Designing a minibinder against a DUF1064 domain-containing protein

A protein surface that mixes greasy side chains with exposed backbone poses two chemical problems at once. A binder has to cover the hydrophobic groups with a matching shape, and it has to compensate any polar groups that it deprives of water. The site considered here, on a DUF1064 domain-containing protein from Pseudomonadota, was such a surface, built mostly from strands and loops.

Target sequence: MAWYKFEGVKFRLADNTFYTPDFAVLLTGGALEAHEVKGHWQDDARAKIKIAADMYPLRFVAVQSLPKKAGGGWKVEAF

Starting binder, 69 residues: QKSVEELADEATDAFGEEIRDEPLPPLLRALFRNLLLMLYRSARSDEERREAYAEAVGIVRAVIEAMRQ

Computed backbone of the complex, before any changes:
Amino acid sequence: MAWYKFEGVKFRLADNTFYTPDFAVLLTGGALEAHEVKGHWQDDARAKIKIAADMYPLRFVAVQSLPKKAGGGWKVEAF
Amino acid sequence: QKSVEELADEATDAFGEEIRDEPLPPLLRALFRNLLLMLYRSARSDEERREAYAEAVGIVRAVIEAMRQ
Repeated sequence: MAWYKFEGVKFRLADNTFYTPDFAVLLTGGALEAHEVKGHWQDDARAKIKIAADMYPLRFVAVQSLPKKAGGGWKVEAF
Repeated sequence: QKSVEELADEATDAFGEEIRDEPLPPLLRALFRNLLLMLYRSARSDEERREAYAEAVGIVRAVIEAMRQ
């Protein structure tokens, strides 16, 4: 991971319709990803992430912390 | 006939020459190339490749702006 920024990149989905993922993440190999933290969904954000994943050539994921029962860690859902 | 990789490399060099005020850091060159590789794989025409180039430029410029903030 080379760089990340909270709400770092805003994506246009349509006229006057935008989607700002929780994090923009740039990996050391030059891959750009968009991460949503699933315990903090804004209204309509799930619909927007699906649209963005269809429109833009990068990986969009939602991440959710796992409960202690599952050993902690993170669950990743890709779109 | 040129491969997707050759087309992406040529476009990445052209973009780097277009940005004369400040050289594109290697990481951002890699980002631009990766975006083109993904977009050019599904492009069926020169028009779609031109659109892919414009989209990749837009994304890289957005990342540059975010890094400056």

All structures and outcomes below were predicted computationally, and none was checked by experiment.

The starting binder used two helices. On its second helix, L27, L31 and N34 met the target segment from L26 to L32, while L35, M38 and L39 gathered around target P57. On its third helix, I59 also reached target P57, and V63, A66 and M67 lay against target W3. Each candidate was made from the running best, initially this design. Substitutions always refer to the binder, and target residues are labelled as such.

The first candidate combined L39Y and A66G. L39 had rested on target P57, while A66 had touched target W3 and G8 and made a backbone hydrogen bond to target K5. The predicted affinity trailed that of the running best. The tyrosine still met the proline, but the glycine kept only the hydrogen bond, and binder L35 and I59 left target P57. Losing alanine's methyl group may have cost both packing and helix stability, although the two substitutions were not separated.

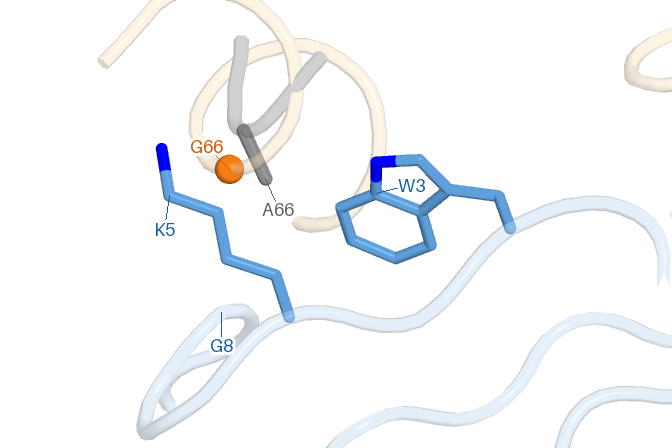
A66G beside target W3, K5 and G8, with the old side chain in gray, the new one in orange and target residues in blue. In every panel, a dashed line is a polar contact in that particular model; the text counts only contacts that most of the models share.

Q69W replaced the terminal glutamine, which had only grazed target K5. This variant was predicted to be a far worse binder than the running best. The tryptophan found no stable contact with the target, and the contacts did not explain so large a loss.

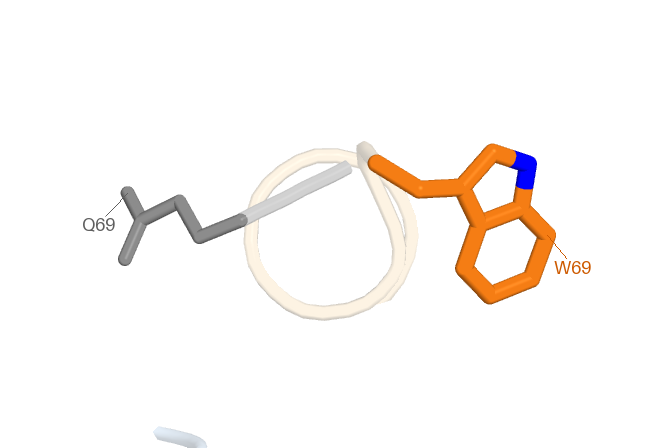
Q69W, with the old binder laid onto the new pose and no target residue near enough to draw.

M38G and A62Q changed a methionine that had leaned on target P57 and an alanine that had scarcely reached target V9. Their computed effect on binding was a large improvement, and this candidate became the running best. Q62 lay against target V9 and K10 and hydrogen-bonded to the backbone of K10, while G38 hardly reached the proline. Binder I59 gained target F11 and Y56, and binder E55 formed a hydrogen bond to that tyrosine, though the second helix lost some contacts. Glutamine's length probably let its amide reach backbone that alanine could not, and removing the methionine may have let the helices settle differently. Neither substitution could be credited alone.

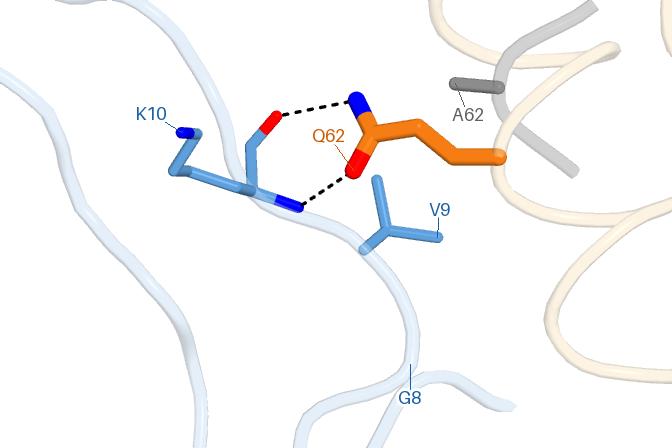
A62Q with target G8, V9 and K10.

The next candidate carried L31M and Q69L. Binder L31 had sat against target L26 and L32, and Q69 had brushed target K5. With these substitutions, predicted binding stayed about where it was, and the running best was retained. Methionine kept both leucine contacts and added target G30, while L69 made no lasting contact. One hydrophobic side chain apparently stood in for another at position 31.

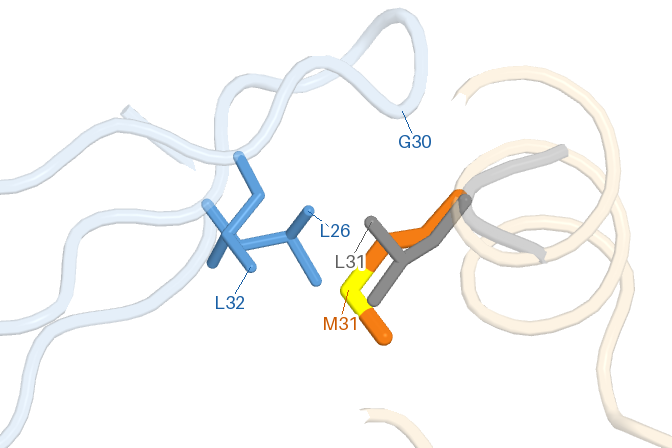
L31M with target L26, G30 and L32.

L31F alone put an aromatic ring in place of the same leucine, next to target L26 and L32. It seemed roughly neutral for modelled binding and was not kept. The ring held both leucines and reached target G30, and binder L35 gained target P57 and L58, but binder N34 lost its hydrogen bond to the backbone of target G30. The added packing and the lost bond may have offset each other.

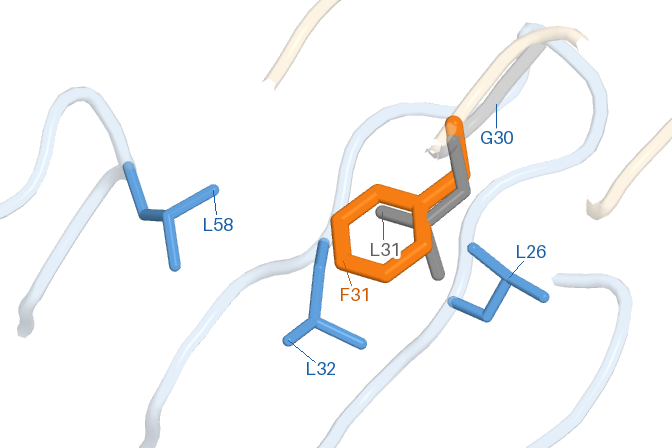
L31F with target L26, G30, L32 and L58.

L27F and L31Q changed two binder leucines, the first of which had touched target L26 and T28, the second target L26 and L32. So edited, the binder was expected to bind far less strongly. F27 traded target T28 for G30. Q31 hydrogen-bonded to the backbone of target G30 and touched target A31 and L32, but left target L26. Binder L39 also lost target P57, and Q62 its packing against target K10. A polar amide was plausibly a poor partner for the target's leucines, though the phenylalanine may have contributed.

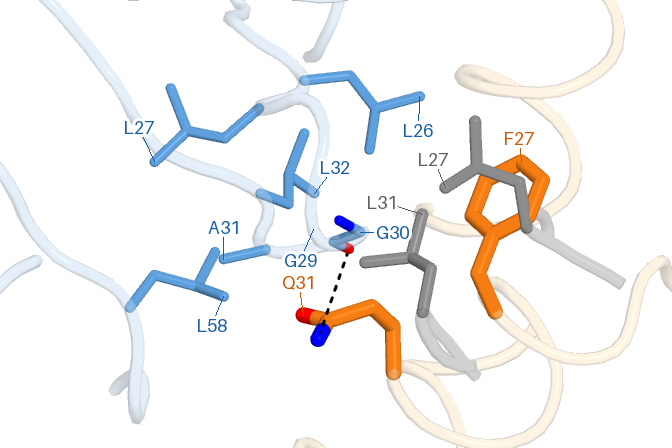
L27F and L31Q with target residues including L26, G30, A31 and L32.

L31Q was then paired with I59F. The binder's leucine had contacted target L26 and L32, and its isoleucine target F11 and Y56. The computed affinity fell far behind that of the running best. No reliable bound arrangement emerged, so there were no new contacts to interpret. Polarity at position 31, crowding at position 59 or both could have been responsible.

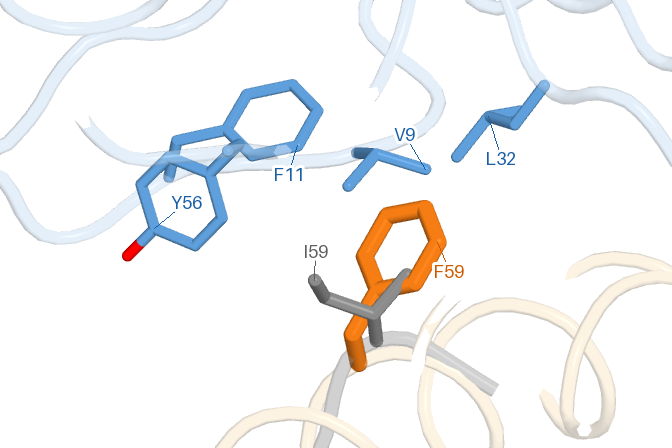
I59F with target V9, F11, L32 and Y56, the variant being laid onto the earlier design's pose.

Another candidate joined L27I to L31Q, replacing the binder leucines that had shared target L26 and reached target T28 and L32, respectively. It was predicted to be a much poorer binder than the running best. I27 kept the old contacts and added target G30. Q31 touched target L32 and bonded to its backbone but again left target L26, and binder N34 lost its bond to target G30. The glutamine's hydrogen bond probably failed to repay the cost of stripping water from an amide and giving up hydrophobic contact.

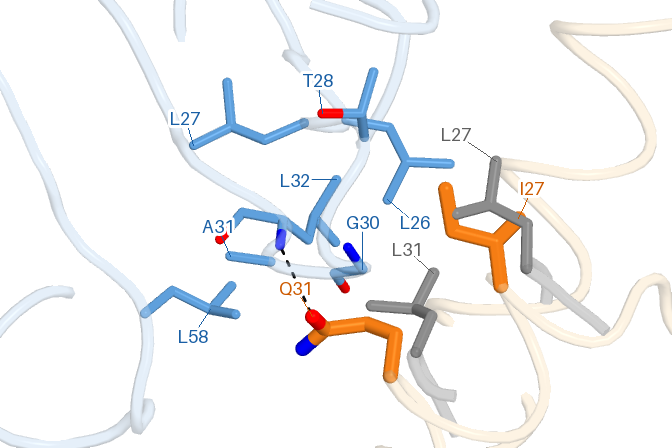
L27I and L31Q with target residues including L26, T28, G30 and L32.

L27P and Q62A altered both binding helices. Binder L27 had rested against target L26 and T28, and Q62 had covered target V9 and K10 while bonding to the latter's backbone. The modelled effect on binding was a large reduction, and the binder could not be placed with confidence. Proline can distort a helix, and alanine has no side-chain amide to offer, so either substitution could have done harm.

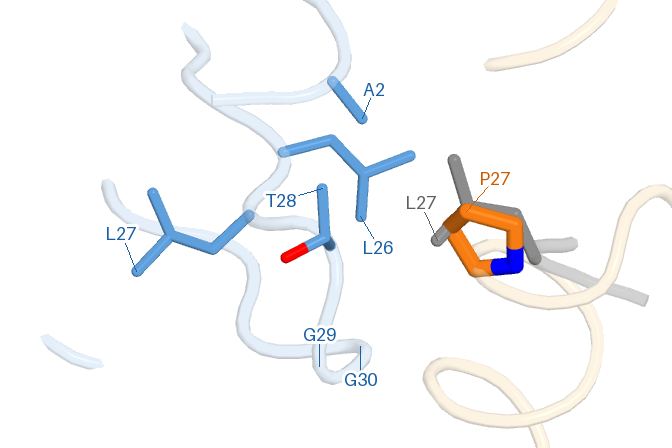
L27P with target A2 and the target segment from L26 to G30.

N34R and L39F replaced an asparagine that had hydrogen-bonded to the backbone of target G30 and a leucine that had touched target P57. When both were made, predicted binding went up, and this candidate became the running best. R34 bonded to the backbone of target G29 and lay along target G30 and A31. F39 kept target P57 and added Y56. Glycine-rich turns leave their backbone accessible, which may suit a long hydrogen-bond donor, and aromatic rings generally sit well against proline and tyrosine. The share owed to each substitution remained unknown.

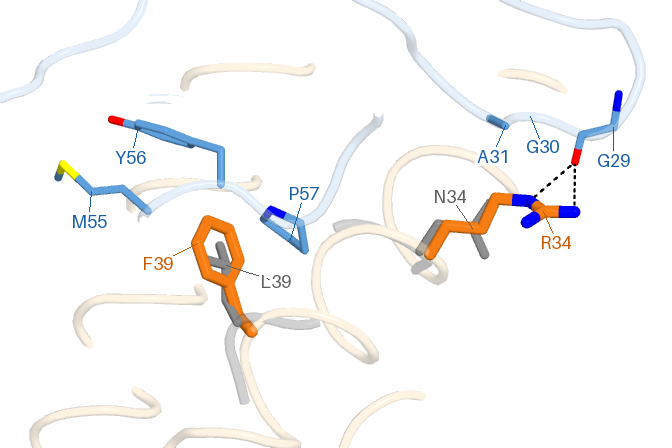
N34R and L39F with target G29, G30, A31, M55, Y56 and P57.

R34V and Q62E changed the arginine bonded to the backbone of target G29 and the glutamine bonded to that of target K10. The pair seemed to hurt predicted binding severely, and no trustworthy complex was obtained. Neither valine nor charged glutamate can donate a side-chain hydrogen bond, so both backbone attachments may have been lost.

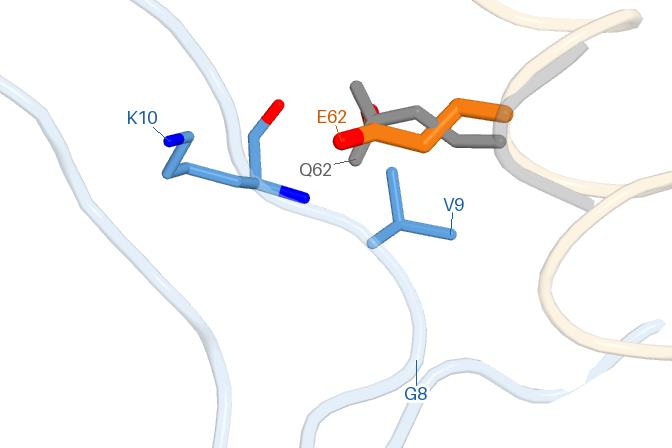
Q62E with target G8, V9 and K10.

E55S shortened a glutamate that by then only skimmed target R12 and Y56. With this substitution, the binder was expected to bind about as strongly, and the glutamate stayed. Serine made no consistent contact, which suggested that this peripheral position contributed little despite the nearby positive charge.

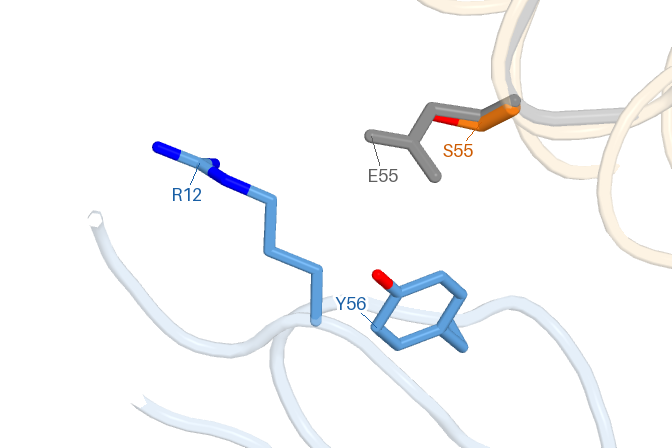
E55S with target R12 and Y56.

L27I was next made alone, at the binder leucine touching target L26 and T28. Its predicted affinity exceeded that of the running best, which it replaced. Isoleucine touched the same residues, so the contacts did not explain the gain, although its different branching may have fitted more snugly. The result also pointed to L31Q as the likely liability in their earlier pairing, with the caution that the rest of the binder had since changed.

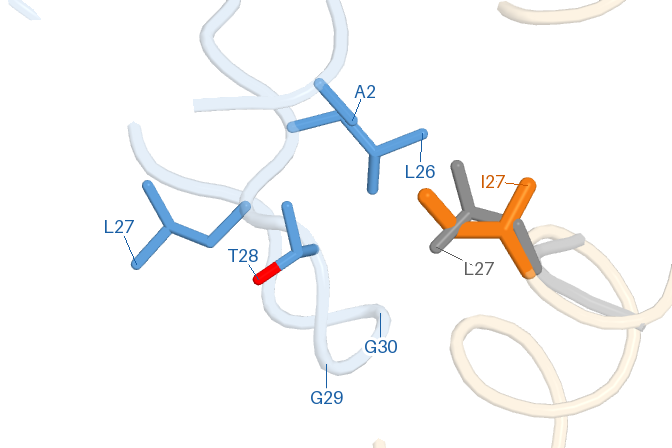
L27I with target A2 and the target segment from L26 to G30.

Q62M and A66Y replaced the glutamine on target V9 and K10 and the alanine on target W3 and G8. The variant was modelled as a far weaker binder than the running best. Methionine preserved the packing but lost the hydrogen bond to the backbone of target K10, while tyrosine kept alanine's partners and added target K5. The missing bond, excess bulk at position 66 or both may have outweighed that addition.

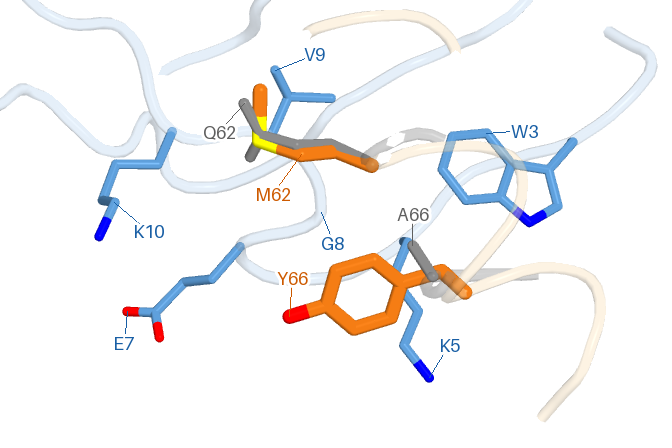
Q62M and A66Y with target W3, K5, E7, G8, V9 and K10.

L31Y and Q62S changed the leucine against target L26 and L32 and the glutamine against target V9 and K10. Their computed effect was a steep reduction in binding, with no dependable placement of the binder. Serine was perhaps too short to reach the target backbone. Since phenylalanine had been tolerated at position 31, any harm from tyrosine more likely came from its hydroxyl than from its ring.

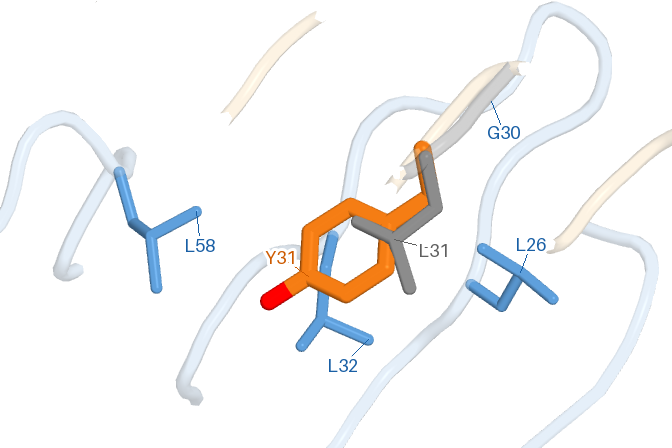
L31Y with target L26, G30, L32 and L58.

L31R and A66F replaced the leucine on target L26 and L32 and the alanine on target W3 and G8. With both in place, predicted binding dropped sharply. The bound arrangement was too uncertain to interpret, but a charge beside the target's leucines and a large ring in alanine's space were both plausible causes.

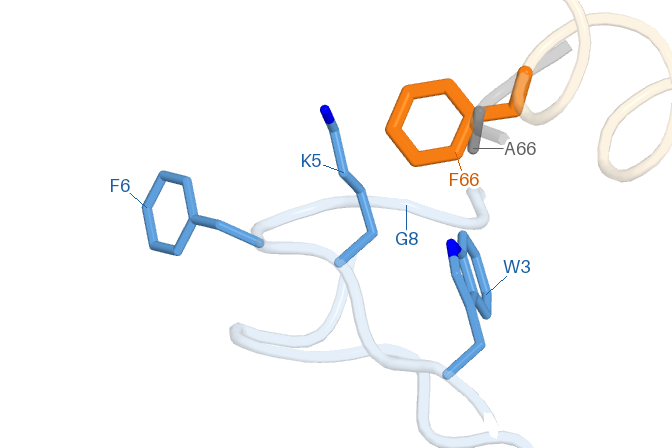
A66F with target W3, K5, F6 and G8, the variant being laid onto the earlier design's pose.

The best design overall therefore carried L27I, N34R, M38G, L39F and A62Q. It was predicted to bind far better than the starting binder, and its interface was modelled with confidence.

Final sequence: QKSVEELADEATDAFGEEIRDEPLPPILRALFRRLLLGFYRSARSDEERREAYAEAVGIVRQVIEAMRQ

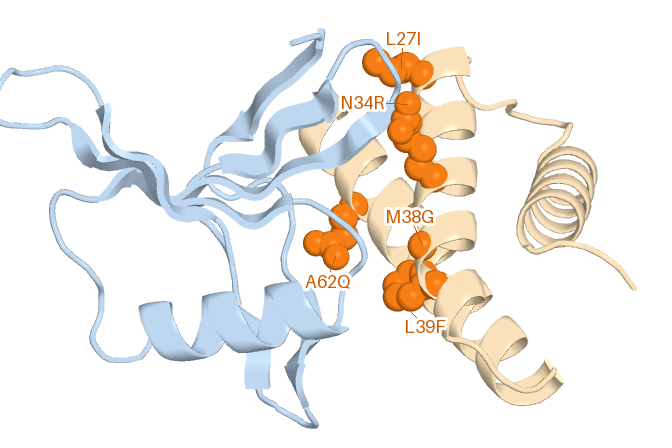
The whole final complex, with the target in pale blue, the binder in pale orange and side chains that differ from the start as orange spheres.

For this target, the predictions favored hydrophobic packing combined with long polar side chains that reached exposed backbone. Binder Q62 supplied one such hydrogen bond, to target K10, and binder R34 another, to target G29. They arrived alongside G38 and F39, respectively, so the evidence supported those pairs. Every candidate that replaced Q62 fared far worse, though each also carried a second substitution.

For packing, the predictions favored isoleucine over leucine at binder position 27, against target L26 and T28, and a nonpolar residue at position 31, where leucine, methionine and phenylalanine served about equally. Binder F39 covered target Y56 and P57, with I59 also meeting the tyrosine, while binder V63, A66 and M67 surrounded target W3. The predictions argued against tryptophan at position 69 and, on the evidence of paired substitutions, against polar or charged groups at position 31, against exchanging A66 for glycine or an aromatic residue, and against giving up the long hydrogen-bond donors at positions 34 and 62.